The target is a PIN domain-containing protein from Petrotogaceae.

Target sequence: MSNIVNFKNKSKKSTPIILDTNSIINNINNCKNLITTYNNVIIPFMCIEELEKLKTSPKTHYAAQKAIKFLEKFYKLNKIKFINSFPNLLPIEYQELNPDNLILSVCINYKKENPIFITSDKLLKIKAKALDINTYDINEIFIIY

Starting minibinder: SLVTKEQIRAAGGEEHERLIREYLAQLRREDTRDDPRFLREFIRERAAGPEERRRVAAAFLEQVRPHYAEDGLDLTSLERKAARLAATGQ

All structures and outcomes here are computed predictions, not experimental measurements.

## Round 1: position 25

The incumbent, meaning the best design so far, is the starting minibinder. Its Ala25, in helix 2, only grazes the target's Glu72. If Ala25 to Gln were the only difference, would predicted binding remain the same?

Result: Yes, it would stay about the same, and the change is dropped. Gln also just brushes Glu72, so its extra length seems to find no use.

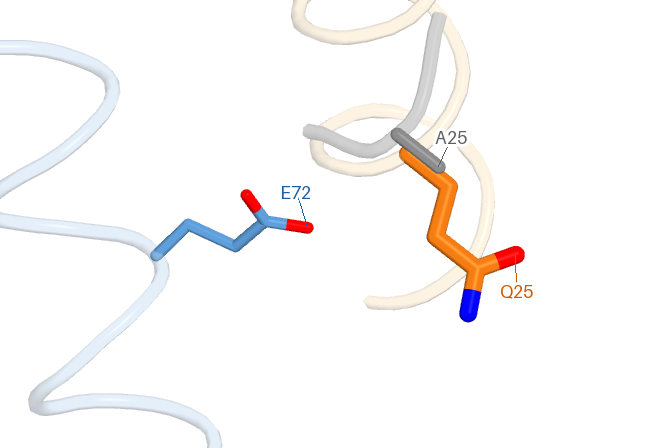
Ala25 to Gln beside the target's Glu72, with the old side chain gray, the new one orange and target residues blue. Here and below, any dashes link polar atoms that lie close in one sampled model; only those that persist from model to model count as bonds in the text.

## Round 2: position 67

Binder His67, in helix 4, rests against the target's Tyr62 and makes a backbone hydrogen bond with it. True or false: with His67 to Pro, the binder is no longer predicted to bind as well as the incumbent.

Result: False; it does about as well, and His67 stays. Pro keeps the packing but loses the hydrogen bond, which is apparently dispensable.

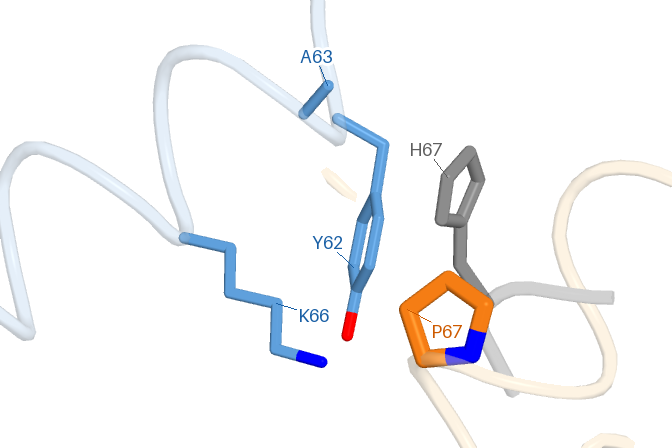
His67 to Pro with the target's Tyr62, Ala63 and Lys66.

## Round 3: positions 5 and 30

Binder Lys5, in helix 1, lies against the target's Phe45 and Glu49 and forms a salt bridge with Glu52. Binder Glu30, in helix 2, forms one with the target's Lys55. Characterise the combined effect of Lys5 to Leu and Glu30 to Gln.

Result: Neutral: predicted binding is essentially unaltered, and neither change is kept. Leu retains the packing, while Gln scarcely reaches the target's Lys55 and Gln65. Both salt bridges vanish, so either they matter little or other shifts compensate.

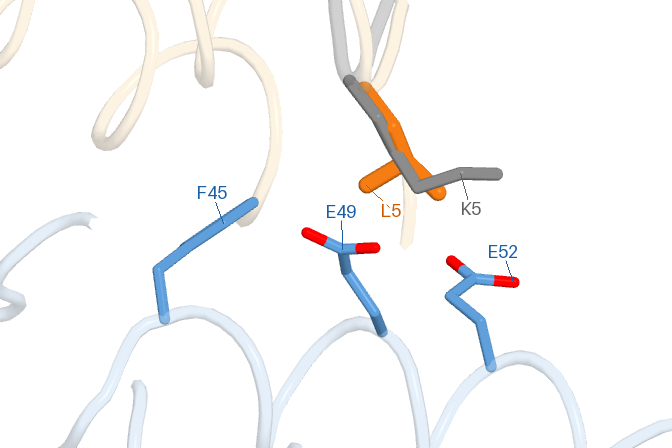
Lys5 to Leu with the target's Phe45, Glu49 and Glu52.

## Round 4: position 21

Binder Arg21, in helix 2, leans on the target's Tyr75. What does Arg21 to Glu do to binding?

Result: Nothing notable; predicted binding holds steady, and Arg21 remains. Glu leans on the same ring, suggesting that this contact depends on the side chain's carbon stem more than its charge.

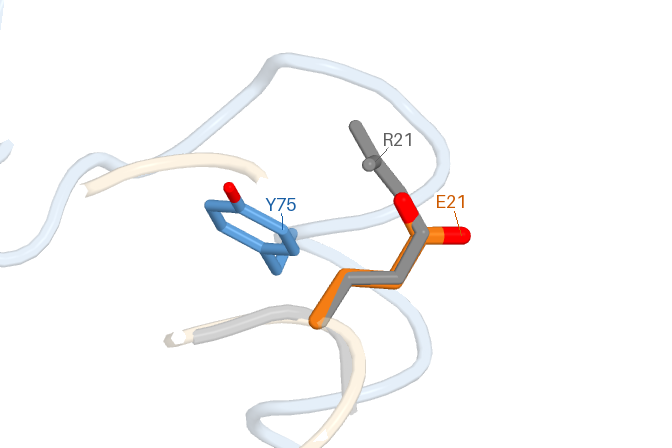
Arg21 to Glu beside the target's Tyr75.

## Round 5: position 8

Binder Ile8, in helix 1, packs against the target's Phe45 and makes a backbone hydrogen bond with Asn84. If Ile8 to Leu were the only difference, would predicted binding remain the same?

Result: No, it would decrease, so Ile8 stays. The variant has no reliable modelled placement on the target, leaving no contacts to explain the loss. Leu is equally large but branches farther from the backbone, so shape may matter here.

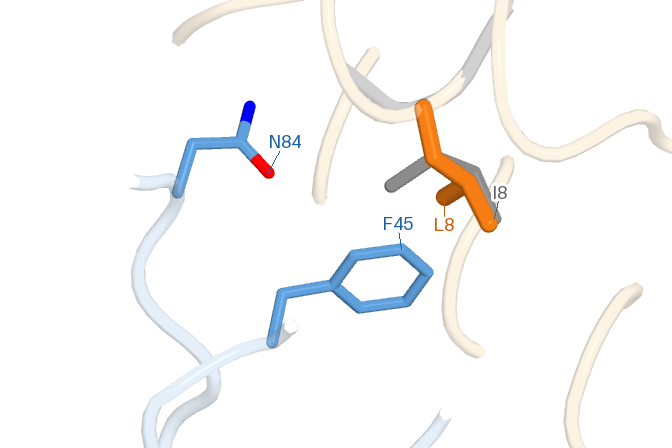
Ile8 to Leu with the target's Phe45 and Asn84.

## Round 6: position 24

Binder Leu24, in helix 2, nestles against the target's Glu72, Tyr75 and Phe82. True or false: with Leu24 to Ser, predicted binding falls below the incumbent's.

Result: True, it is expected to bind less well, and Leu24 is retained. The modelled arrangement is again too uncertain to read. Small, polar Ser probably cannot cover the aromatic patch as Leu does.

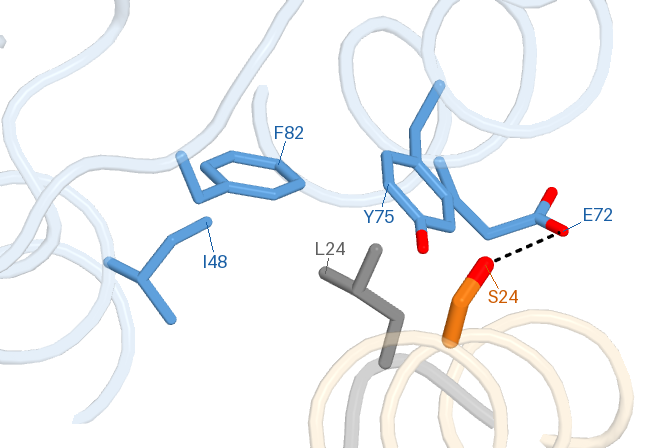
Leu24 to Ser with the target's Ile48, Glu72, Tyr75 and Phe82.

## Round 7: position 5

Binder Lys5 still touches the target's Phe45 and Glu49 and pairs with Glu52. Characterise the effect of Lys5 to Ala.

Result: Favourable: predicted binding improves, and this design becomes the incumbent. Ala reaches Phe45 and Glu49 but gives up the salt bridge. No added contact accounts for the gain; perhaps a short side chain lets helix 1 settle more comfortably.

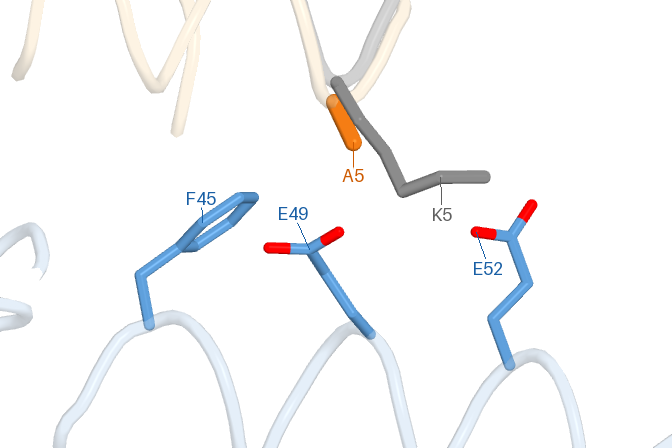
Lys5 to Ala with the target's Phe45, Glu49 and Glu52.

## Round 8: position 9

Binder Arg9, in helix 1, touches the target's Phe45, forms a salt bridge with Glu49 and makes a backbone hydrogen bond with Asn84. What does Arg9 to Lys do to binding?

Result: Very little is predicted to happen, and the incumbent stands. Lys, also long and positive, preserves these interactions and packs against Glu49 too, which likely makes it an even substitute.

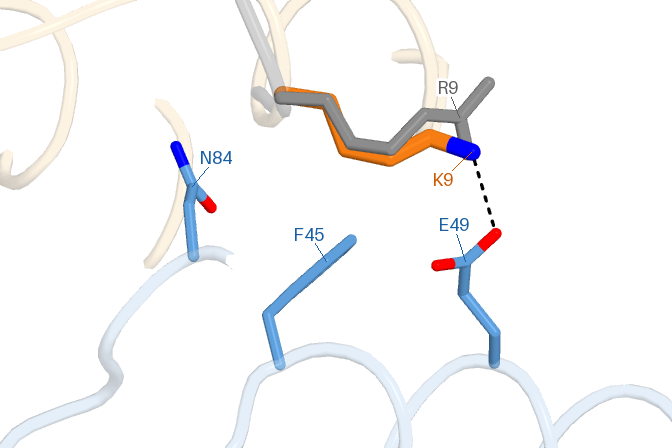
Arg9 to Lys with the target's Phe45, Glu49 and Asn84.

## Round 9: position 28

Binder Arg28, in helix 2, forms a salt bridge with the target's Glu72 but sits near its positive Lys76. If Arg28 to Asn were the only difference, would predicted binding remain the same?

Result: No, it would increase, and Asn28 is carried forward. Asn hydrogen-bonds to the target's Gln65 and Glu72 and tucks against Ile68 and Lys69. A neutral amide plausibly suits this mixed-charge surface, engaging the glutamate without repelling the lysines.

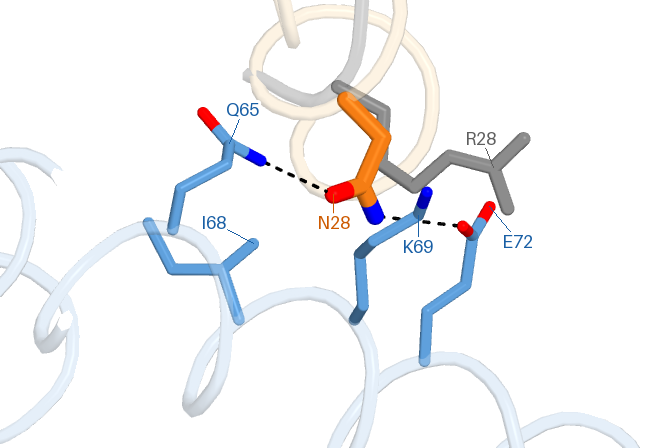
Arg28 to Asn with the target's Gln65, Ile68, Lys69 and Glu72.

## Round 10: position 5

Binder Ala5 sits against the target's Phe45 and Glu49. True or false: with Ala5 to Leu, the binder is no longer predicted to match the incumbent.

Result: True, predicted binding is weaker, and Ala5 stays. Leu touches the same residues, while binder Arg9 loses contact with the target's Phe45. The added bulk may crowd this corner.

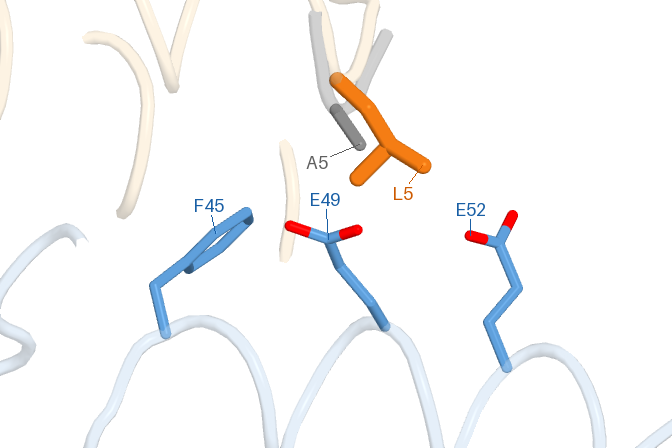
Ala5 to Leu with the target's Phe45, Glu49 and Glu52.

## Round 11: position 5

With binder Ala5 still against the target's Phe45 and Glu49, characterise the effect of Ala5 to Lys.

Result: Unfavourable: predicted binding suffers, and the change is discarded. Lys keeps the packing and restores the salt bridge to the target's Glu52, yet falls short. Since both Leu and Lys lose to Ala, small size seems to be what counts.

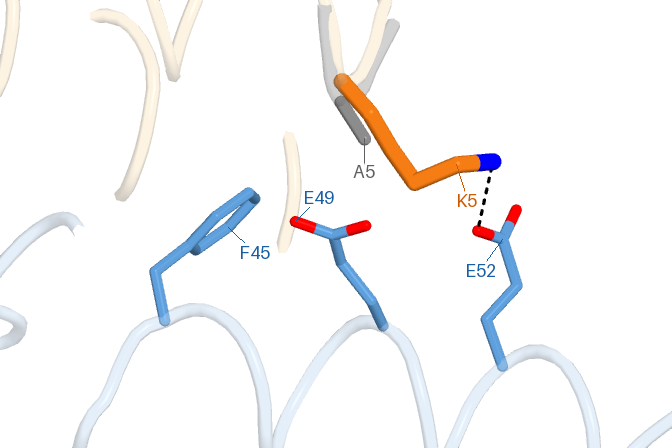
Ala5 to Lys with the target's Phe45, Glu49 and Glu52.

## Round 12: position 33

Binder Arg33, in the loop after helix 2, packs against and hydrogen-bonds to the target's Tyr62, close to its positive Lys69. What does Arg33 to Asp do to binding?

Result: It strengthens predicted binding, giving a new incumbent. Asp has no lasting contact with the target, but salt bridges appear nearby: binder Glu30 and Asp31 with the target's Lys55, and binder Arg37 with the target's Glu52. Relieving the repulsion may let this stretch adopt a better position.

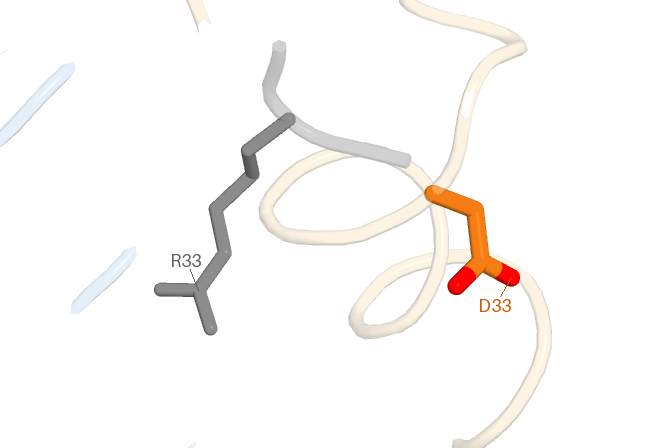
Arg33 to Asp, with the old binder laid onto the new pose and no target residue near enough to draw.

## Round 13: position 9

Binder Arg9 retains its contacts with the target's Phe45, Glu49 and Asn84. If Arg9 to Trp were the only difference, would predicted binding remain the same?

Result: Yes, roughly, so Arg9 stays. Trp spreads over the target's Phe45, Phe82, Ile83 and Asn84. The salt bridge disappears, as do backbone hydrogen bonds to Asn84 from binder positions 8, 9 and 11. Broader packing apparently offsets the polar losses.

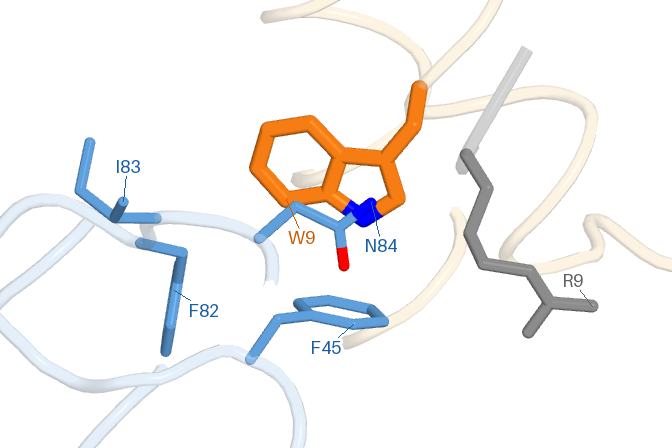
Arg9 to Trp with the target's Phe45, Phe82, Ile83 and Asn84, the old binder laid onto the new pose.

## Round 14: position 71

Binder Asp71, in helix 4, packs against and hydrogen-bonds to the target's Tyr62 and pairs with Lys66. True or false: with Asp71 to Ser, predicted binding drops below the incumbent's.

Result: False; it is about level, and Asp71 remains. Ser hydrogen-bonds to the target's Asn26 instead, and binder Leu27 and Asn28 gain hydrogen bonds to the target's Gln65. These may balance the lost interactions.

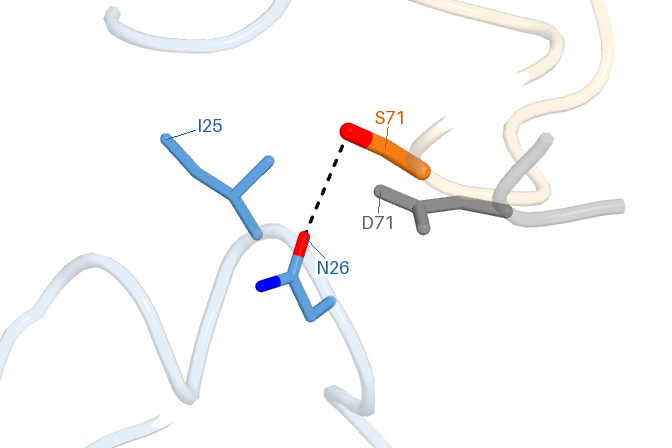
Asp71 to Ser with the target's Ile25 and Asn26, the old binder laid onto the new pose.

## Round 15: position 38

Binder Phe38, in helix 3, lies against the target's Lys55, Thr56 and His61. Characterise the effect of Phe38 to Asp.

Result: Strongly unfavourable: predicted binding suffers greatly, and Phe38 is kept. Asp hardly reaches Lys55 or His61, and binder Arg37 loses its salt bridge to the target's Glu52. Even beside a lysine, a short acid seems a poor replacement for the ring's broad nonpolar surface.

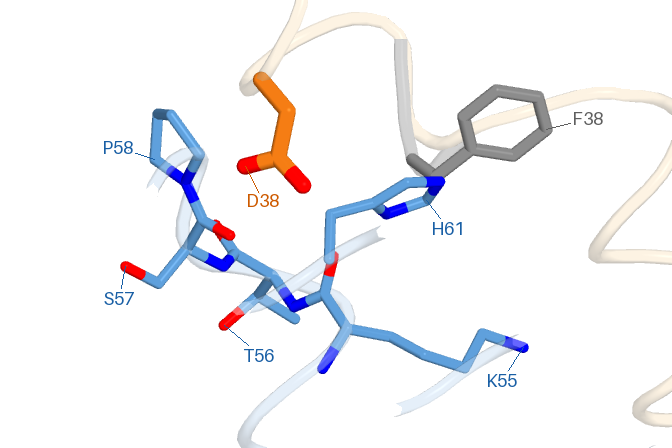
Phe38 to Asp with the target's Lys55, Thr56, Ser57, Pro58 and His61, the old binder laid onto the new pose.

## Round 16: positions 9 and 16

Binder Arg9 engages the target's Phe45, Glu49 and Asn84, and binder His16, in helix 2, hydrogen-bonds to that same Asn84. What do Arg9 to Lys and His16 to Tyr together do to binding?

Result: They strengthen predicted binding, and both are adopted. Lys keeps the Phe45 contact and Glu49 salt bridge but lacks the bond to Asn84. Tyr packs against the target's Phe82 and Asn84 and hydrogen-bonds to their backbones, while keeping the bond His made. Lys9 alone was neutral on an earlier incumbent, which points to Tyr16 as the likelier contributor, though it is never tried alone.

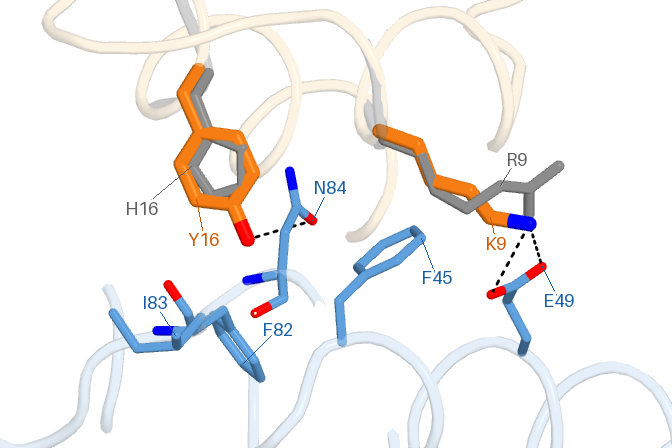
Arg9 to Lys and His16 to Tyr with the target's Phe45, Glu49, Phe82, Ile83 and Asn84.

## Round 17: position 28

Binder Asn28 now rests against the target's Lys69 and hydrogen-bonds to Glu72. If Asn28 to Arg were the only difference, would predicted binding remain the same?

Result: No, it would fall sharply, so Asn28 stays. Arg packs against Lys69 and Glu72 and regains the Glu72 salt bridge, but again approaches the target's Lys76. As in round 9, repulsion or bulk seems to outweigh the charge pairing.

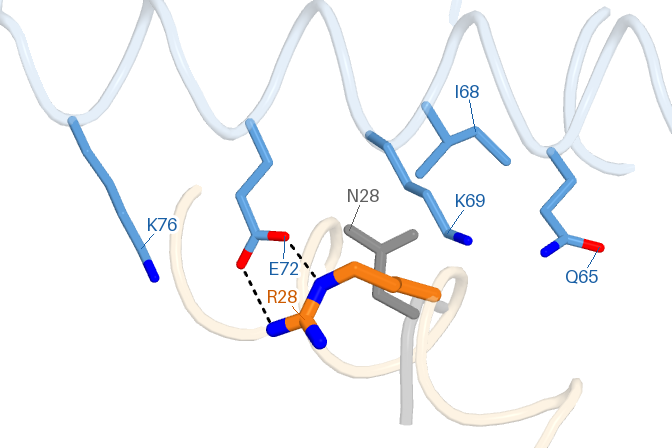
Asn28 to Arg with the target's Gln65, Ile68, Lys69, Glu72 and Lys76.

## What the target wants

The best design comes from round 16 and carries Lys5 to Ala, Arg9 to Lys, His16 to Tyr, Arg28 to Asn and Arg33 to Asp. It is predicted to bind far better than the start, with a confidently modelled interface.

Final minibinder: SLVTAEQIKAAGGEEYERLIREYLAQLNREDTDDDPRFLREFIRERAAGPEERRRVAAAFLEQVRPHYAEDGLDLTSLERKAARLAATGQ

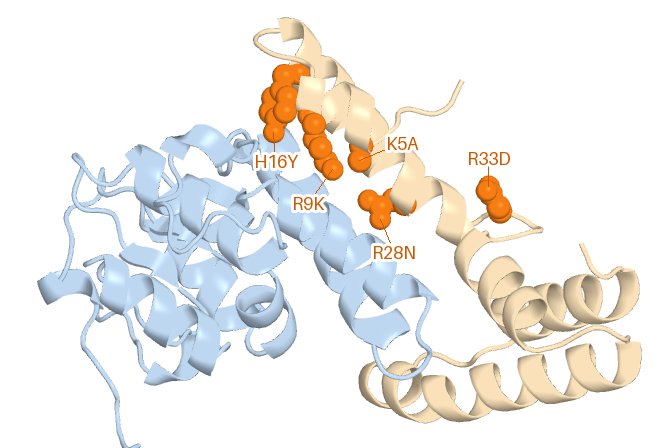
The final complex, with the target pale blue, the binder pale orange and side chains that differ from the start as orange spheres.

The predictions favour nonpolar cover for the target's Phe45, Tyr75 and Phe82, supplied by binder Ile8, Leu24 and the untested Ile20 and Tyr23. They also favour keeping binder Phe38 against the target's Lys55, Thr56 and His61. Beside the target's Phe82 and Asn84, binder position 16 appears to suit Tyr, a ring that can also hydrogen-bond.

Binder position 5 does best with small Ala, position 28 with neutral, polar Asn, and position 33 with Asp rather than Arg. Positions 9, 21, 25, 67 and 71 tolerate the substitutions tried.

The predictions argue against bulk at binder position 5, Leu at 8, small polar or charged replacements at 24 and 38, and Arg near the target's Lys69 and Lys76, even where it offers a salt bridge.